Side-chain swaps in a nanobody against a thioredoxin family protein

The target was a thioredoxin family protein from Priestia megaterium: MINITVFTQNNCRNCAPVKLYLNDITPTLENVEFKYVNLDEVLPEVKESYKAKHRLMAAPTILFFRNEHEMARTSGITAIDDFLDCLEYARNAK

The starting binder was a nanobody: QVQLQESGGGSVQAGGSLRLSCVASGSIFRILAMDWYRQAPGKQRELVAGIDIFGITIYGDFVKGRFTISRDNAKNTVYLQMDSLKPEDTAVYYCAALVGISPDSSLNYWGHGTQVTVSS

Structure prediction before any mutation:
Amino acid sequence: MINITVFTQNNCRNCAPVKLYLNDITPTLENVEFKYVNLDEVLPEVKESYKAKHRLMAAPTILFFRNEHEMARTSGITAIDDFLDCLEYARNAK
Amino acid sequence: QVQLQESGGGSVQAGGSLRLSCVASGSIFRILAMDWYRQAPGKQRELVAGIDIFGITIYGDFVKGRFTISRDNAKNTVYLQMDSLKPEDTAVYYCAALVGISPDSSLNYWGHGTQVTVSS
């Protein structure tokens, strides 16, 4: 089971294209669980906690967790190109 | 392609000190952050300390004042100085390194861990 958290924000040029890509491929993926978090839809203190805890510097940012440990991340529009490689690393890395 | 090797673990009496080291080697474009985690039997792995490419440090709430993280960028090495050790610090300590594979993507590599045991 790979847990995938997708951080987005308002006025984010690349968030819509990345979400569309993810929605298109999600049905083909096995043993994954998605969580979407818009940083502008949470309380300000929660937003800052997420940014500090996960070192969030760009939007969108996609984090890949195995057993609650971050295995990989990708951000911006290049997430469309790198998502599957990050997922495979998260599944197979020791 | 990237390997992490922890060292410096061992047994020490309560109140003692240990210094952990972690060396990253292999095909390294850029290390964005290096962190120490620990895991005691039956517990979840928890952040001990981290240091990013800008030198900004973070510490777990239980650690402030006792442990110091530092980094030698020339050697791709991170250190954890552990002072005033307590029996509850007994755990396996893991090094993690967030290594860039492109400007926008990174992989998190994990070491195999080093045992720290603190006796009463």

The site centred on the target's strand from His69 to Ser75, with Arg55 and Glu68 in loops and Lys53, Thr78, Asp82 and Tyr89 in helices. The binder's CDR3 loop lay along that strand, pairing backbone to backbone through positions 104, 106 and 108. Its CDR1 met target Arg55, and its framework reached target Glu68 to Met71. Numbering is sequential along each chain, not an antibody scheme.

All structures were computed, and every effect on binding was a model's judgement of the interface, never a measurement. Each variant was built on the best design so far, called the parent, and compared with it.

The first variant was D104T/S105R. Binder Asp104 had hydrogen-bonded to target Ser75 and Thr78, and binder Ser105 to target Thr74 and Asp82. Predicted affinity was much lower. The model could not place the binder reliably, perhaps because arginine was too long for the space serine had occupied, though either swap could have been responsible.

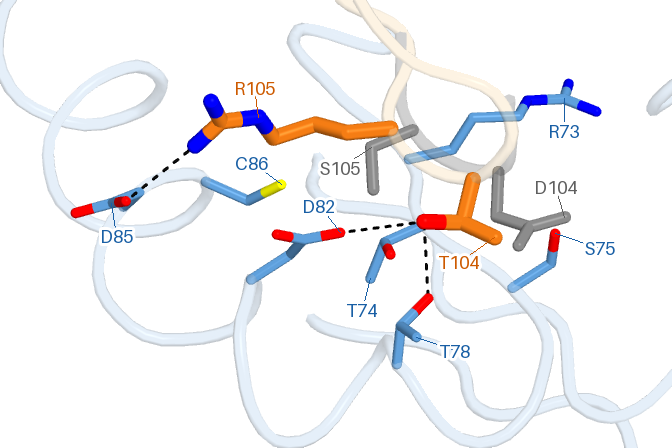
D104T/S105R near target Thr74, Ser75, Thr78 and Asp82, with old side chains gray, new ones orange and target residues blue. Throughout, dashed lines are the polar contacts of just the one model drawn; a bond that most other predictions lack is treated as absent in the text.

In D52Y/L107R, the swaps replaced a CDR2 aspartate that grazed target Arg55 and a CDR3 leucine resting against target Tyr89. The predicted effect was strongly negative. No dependable binding geometry emerged. Leucine offers an aromatic ring a nonpolar surface, and putting a charge in its place was a plausible cost.

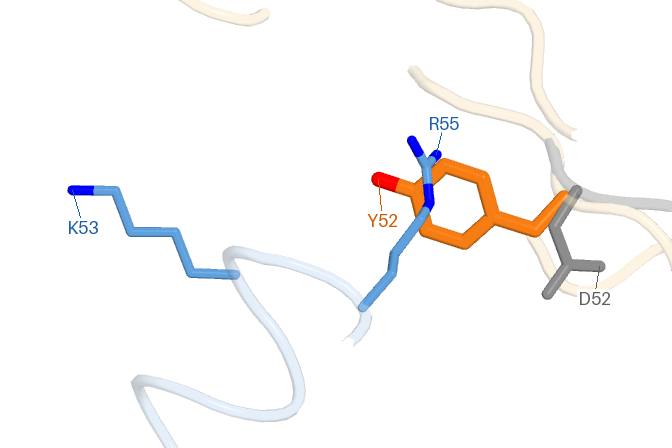
D52Y, laid onto the parent's pose, beside target Lys53 and Arg55.

S105L/L107S exchanged the serine bonded to target Thr74 and Asp82 with the leucine on target Tyr89. This was expected to reduce affinity sharply. The complex became uncertain, possibly because each side chain now faced unsuitable partners: leucine had no hydroxyl to offer, and serine had little surface to cover a ring.

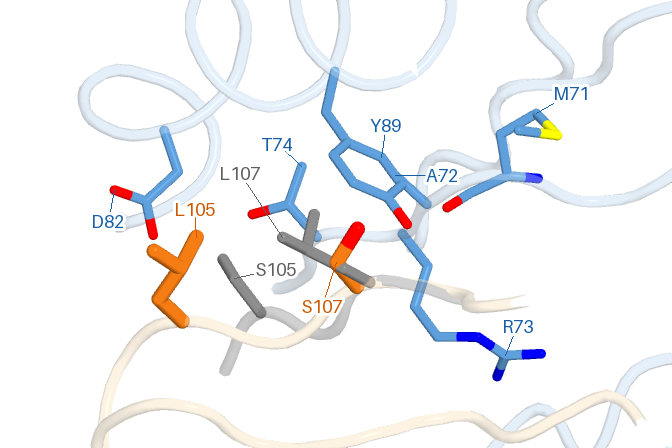
S105L/L107S, overlaid on the parent's pose, with target Thr74, Asp82 and Tyr89.

S106E changed a binder residue that held target Arg73 through a backbone hydrogen bond. By the model, the variant was far less likely to bind. It gave no trustworthy structure to explain why. Glutamate might seem a good match for a nearby arginine, but backbone pairing does not mean that two side chains can meet favorably.

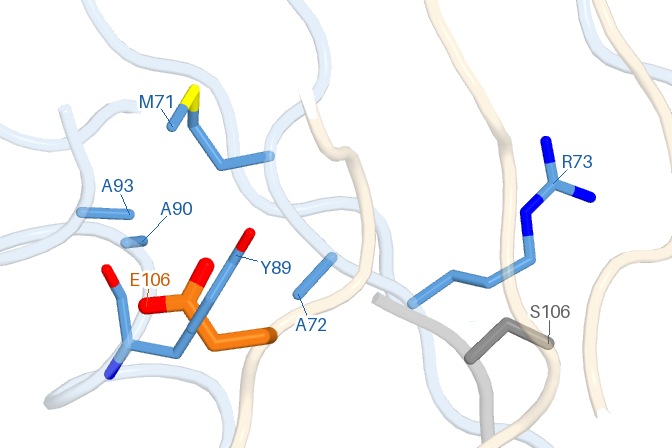
S106E, set on the parent's pose, near target Ala72, Arg73 and Tyr89.

Next came D35E/I58V. Binder Asp35 had formed a salt bridge with target Arg55, which binder Ile58 only brushed. The pair was predicted to be harmful. Glu35 kept the bridge, Val58 had no stable contact, and binder Gln39 gained a hydrogen bond to target Glu68. The longer acid may have fitted less well, but the contacts did not settle the cause.

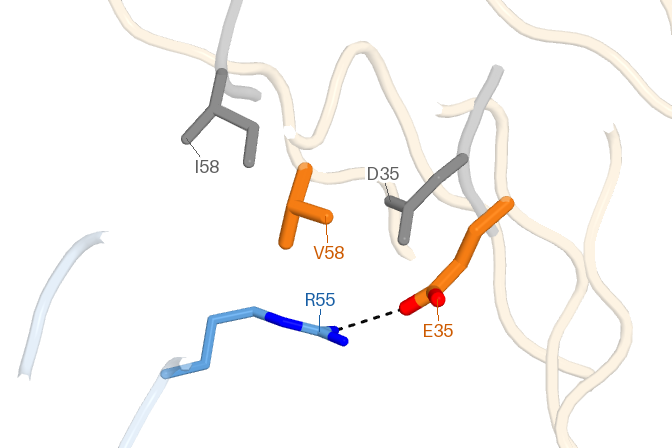
D35E/I58V beside target Arg55.

S105R/Y109W altered the serine at target Thr74 and Asp82, along with a binder tyrosine in faint contact with target Tyr89. Predicted affinity fell steeply. The binder had no well-defined placement. Both variants carrying Arg105 had now behaved alike, which cast suspicion on it without isolating it.

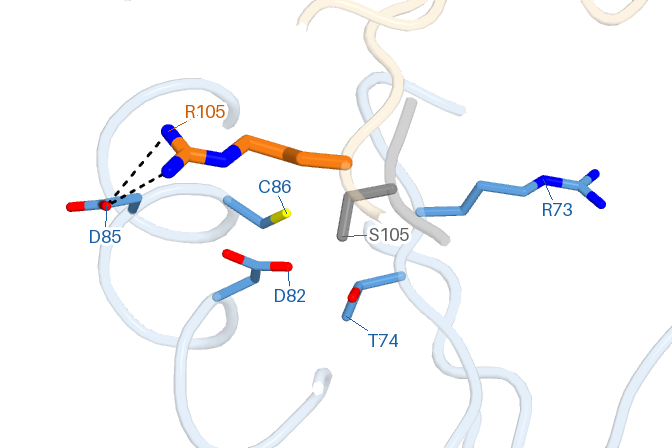
S105R among target Arg73, Thr74, Asp82 and Cys86.

G50H added a side chain in CDR2, where binder Gly50 had scarcely reached target Arg55. The swap was expected to enhance affinity, and this variant became the parent. His50 hydrogen-bonded to that arginine, and binder Tyr37, Gln39 and Gln44 gained hydrogen bonds to target Arg55, Glu68 and Lys53, respectively. This wider polar network probably accounted for the gain.

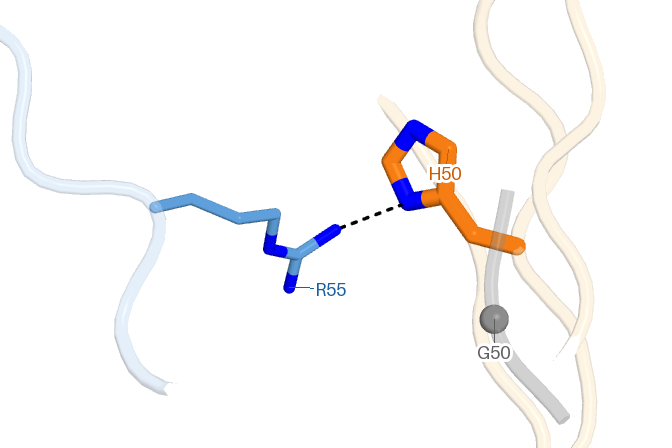
G50H next to target Arg55.

N108Y replaced a well-connected residue. Binder Asn108 had hydrogen-bonded to the backbone of target Glu70 and leaned on target Met71, while its own backbone bonded to target Met71 and Tyr89. Predicted affinity was lower. Tyr108 kept its backbone bonds, lay against target Glu70 and Met71, and hydrogen-bonded to target Arg55. The added contacts apparently did not repay the ring's bulk or the lost bond to Glu70.

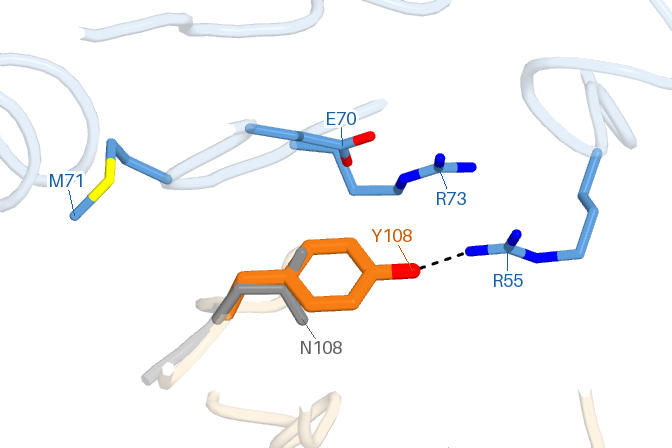
N108Y with target Arg55, Glu70 and Met71.

N108G removed the same side chain from its place by target Glu70 and Met71. This was predicted to be very harmful. The model found no convincing complex. Glycine can still make backbone bonds, so the likely costs were lost side-chain contact and extra flexibility in a segment that needed to lie extended.

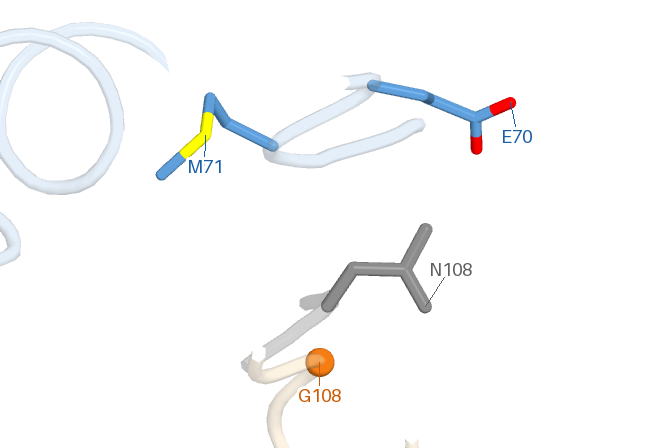
N108G, superposed on the parent's pose, by target Glu70 and Met71.

D104G/N108V changed that asparagine again, together with the binder aspartate bonded to target Ser75 and Thr78. The predicted effect was positive, and both swaps were carried forward. Both positions kept their backbone bonds, and Val108 nestled against target Glu70 and Met71. The side-chain bonds to target Thr78 and Glu70 disappeared, as did some framework contacts with target Glu68 and His69. Valine's preference for strand geometry may have steadied the pairing, although the credit could not be divided between the swaps.

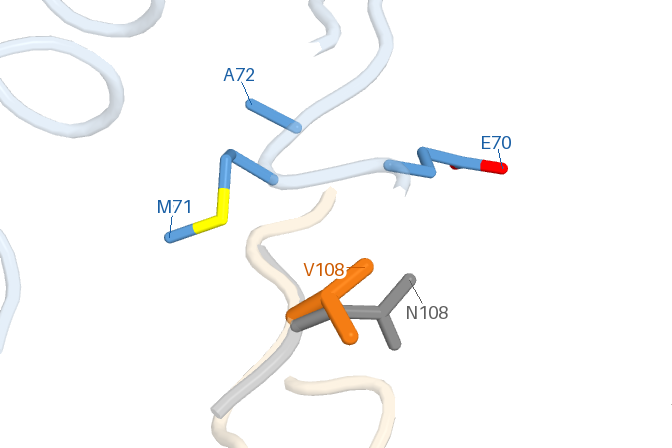
N108V alongside target Glu70, Met71 and Ala72.

In the new parent, Gly104 held target Ser75 by its backbone and Tyr109 rested on target Tyr89, and G104I/Y109F changed both. Predicted affinity was far lower. Those contacts nevertheless survived, and Ile104 added packing against target Ser75 and Thr78. The contacts left the loss unexplained, though a branched side chain might have strained the loop.

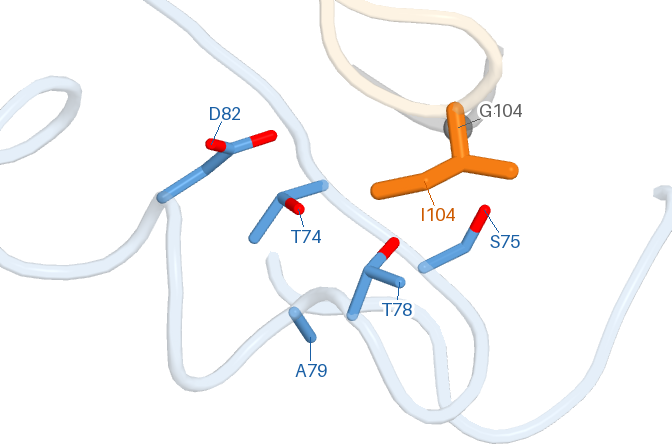
G104I near target Ser75, Thr78 and Asp82.

G104N/L107M replaced the glycine paired with target Ser75 and the leucine against target Tyr89. The model rated this variant much less likely to bind. Asn104 and Met107 retained the same contacts, so no lost interaction explained the result. Finer details of shape or flexibility may have mattered.

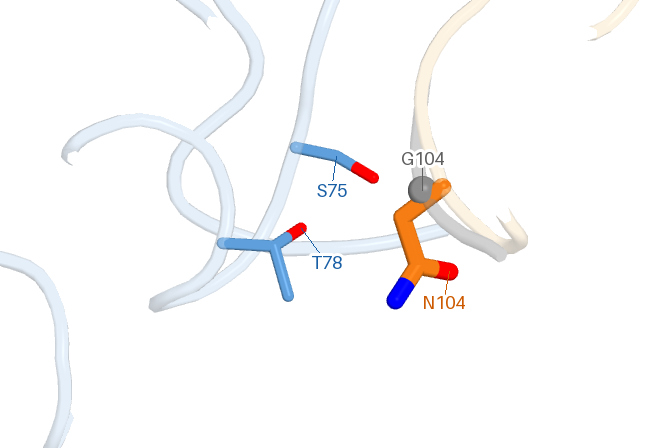
G104N beside target Ser75 and Thr78.

H50G/S105T removed the binder histidine, by then lying against target Arg55, and added a methyl group to the serine at target Thr74 and Asp82. The combination was predicted to be helpful and became the parent. Thr105 kept serine's hydrogen bonds and packing, while Gly50 hardly met target Arg55. Binder Leu98 gained contact with target Arg73, the backbone of binder Pro103 bonded to target Thr78, and binder Tyr109 left target Tyr89. Threonine plausibly firmed up the loop while preserving the hydroxyl. Its effect was not isolated, but His50 was evidently dispensable in this setting.

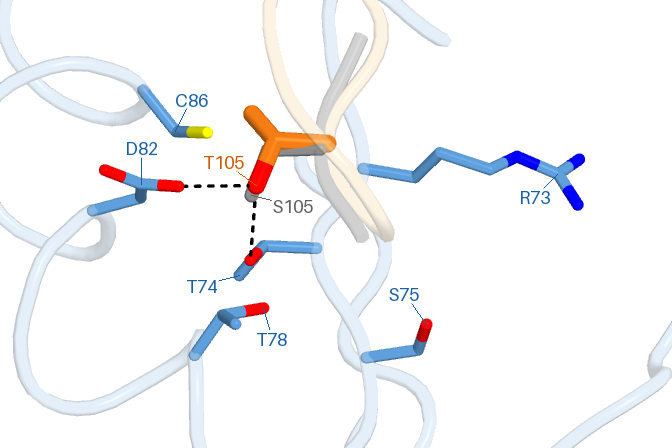
S105T among target Thr74, Thr78 and Asp82.

G104Q/L107V enlarged the binder residue at target Ser75 and shortened the one on target Tyr89. It was expected to reduce affinity. Gln104 added packing against Ser75, Val107 still reached Tyr89, and binder Ala33 met target Arg55. However, binder Gln44 and Ile58 lost their packing against target Glu68 and Arg55, and binder Ser102 lost its bond to target Asp82, suggesting that the binder had shifted.

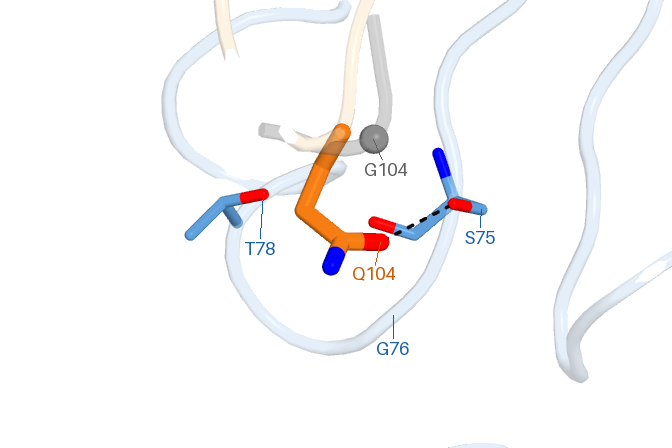
G104Q with target Ser75, Gly76 and Thr78.

D35T/P103F replaced the aspartate bridged to target Arg55 and the proline whose backbone bonded to target Thr78. The predicted effect was large and negative. No reliable arrangement was found. Threonine could not supply a salt bridge, and losing proline may also have loosened CDR3.

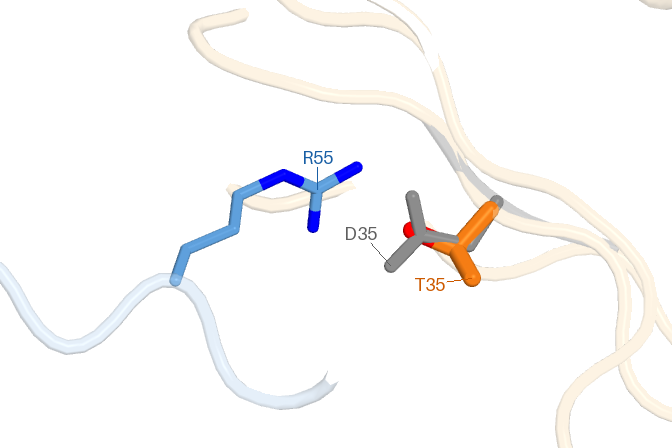
D35T, laid onto the parent's pose, beside target Arg55.

L107D changed only the leucine resting on target Tyr89. Predicted affinity dropped greatly. The model no longer settled on a complex, probably because a charged carboxylate is costly to take out of water and a poor substitute for nonpolar packing.

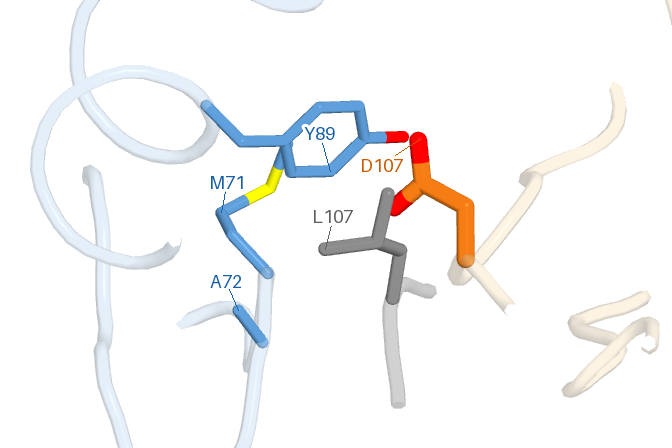
L107D, overlaid on the parent's pose, near target Met71, Ala72 and Tyr89.

D35Y/T105H put rings in place of the aspartate paired with target Arg55 and the threonine bonded to target Thr74 and Asp82. By the model, binding became far less likely. The binder's position was unresolved, and lost charge at 35 or crowding at 105 could each have been the cause.

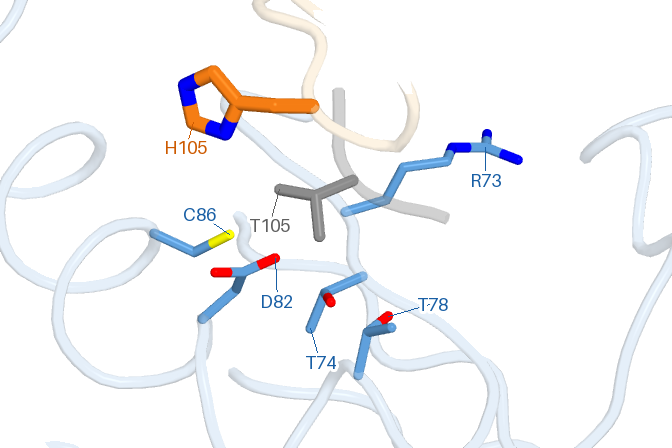
T105H, set on the parent's pose, with target Thr74, Thr78 and Asp82.

G104D/V108Q restored aspartate at the position paired with target Ser75 and replaced the valine on target Glu70 and Met71. The swaps were predicted to be harmful together. Asp104 regained its bond to target Thr78, Gln108 kept valine's contacts, and binder Ala33 and Phe54 met target Arg55 and Met57. The same Gln44, Ile58 and Ser102 contacts were lost as in G104Q/L107V, so local gains may again have come at the expense of overall fit.

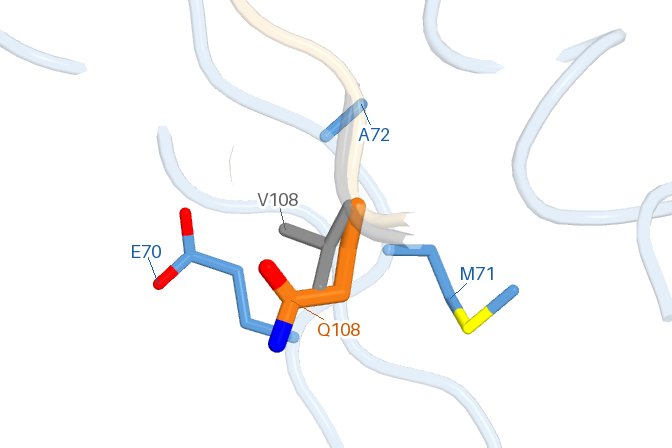
V108Q alongside target Glu70, Met71 and Ala72.

The best design carried D104G/S105T/N108V, with position 50 back at glycine, and its predicted affinity was much higher than that of the start: QVQLQESGGGSVQAGGSLRLSCVASGSIFRILAMDWYRQAPGKQRELVAGIDIFGITIYGDFVKGRFTISRDNAKNTVYLQMDSLKPEDTAVYYCAALVGISPGTSLVYWGHGTQVTVSS

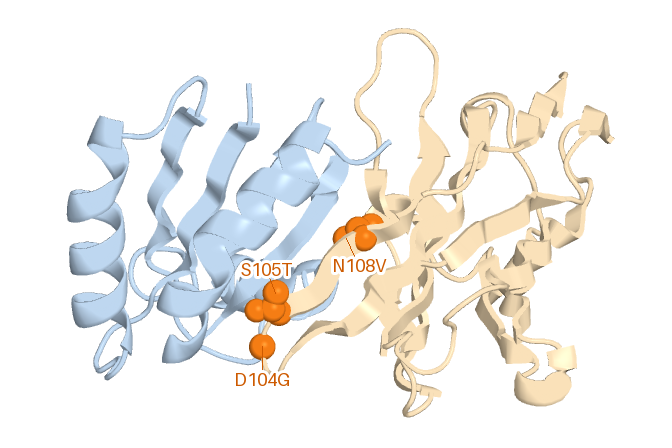
The final complex, with the target pale blue, the binder pale orange and side chains that differ from the start as orange spheres.

For this target, the predictions favored a CDR3 whose backbone at 104, 106 and 108 paired with target Ser75, Arg73 and Met71. Along it, they preferred glycine at 104, a small hydroxyl-bearing residue at 105 for target Thr74 and Asp82, serine over glutamate at 106, leucine at 107 for target Tyr89, and a compact side chain such as valine at 108. Outside the loop, they favored Asp35 opposite target Arg55. The confidently modelled final interface also used binder Gln44, Arg45 and Trp110 against target Glu68 to Glu70, and a salt bridge from binder Asp61 to target Lys53, none of which was varied.

Single swaps argued against acids at binder positions 106 and 107, and against glycine or tyrosine at 108. Paired swaps argued, less decisively, against bulk at 104 or 105, other substitutes for Leu107, and replacing Asp35. Overall, the predictions favored side chains that suited the backbone pairing over larger ones that simply touched more of the target.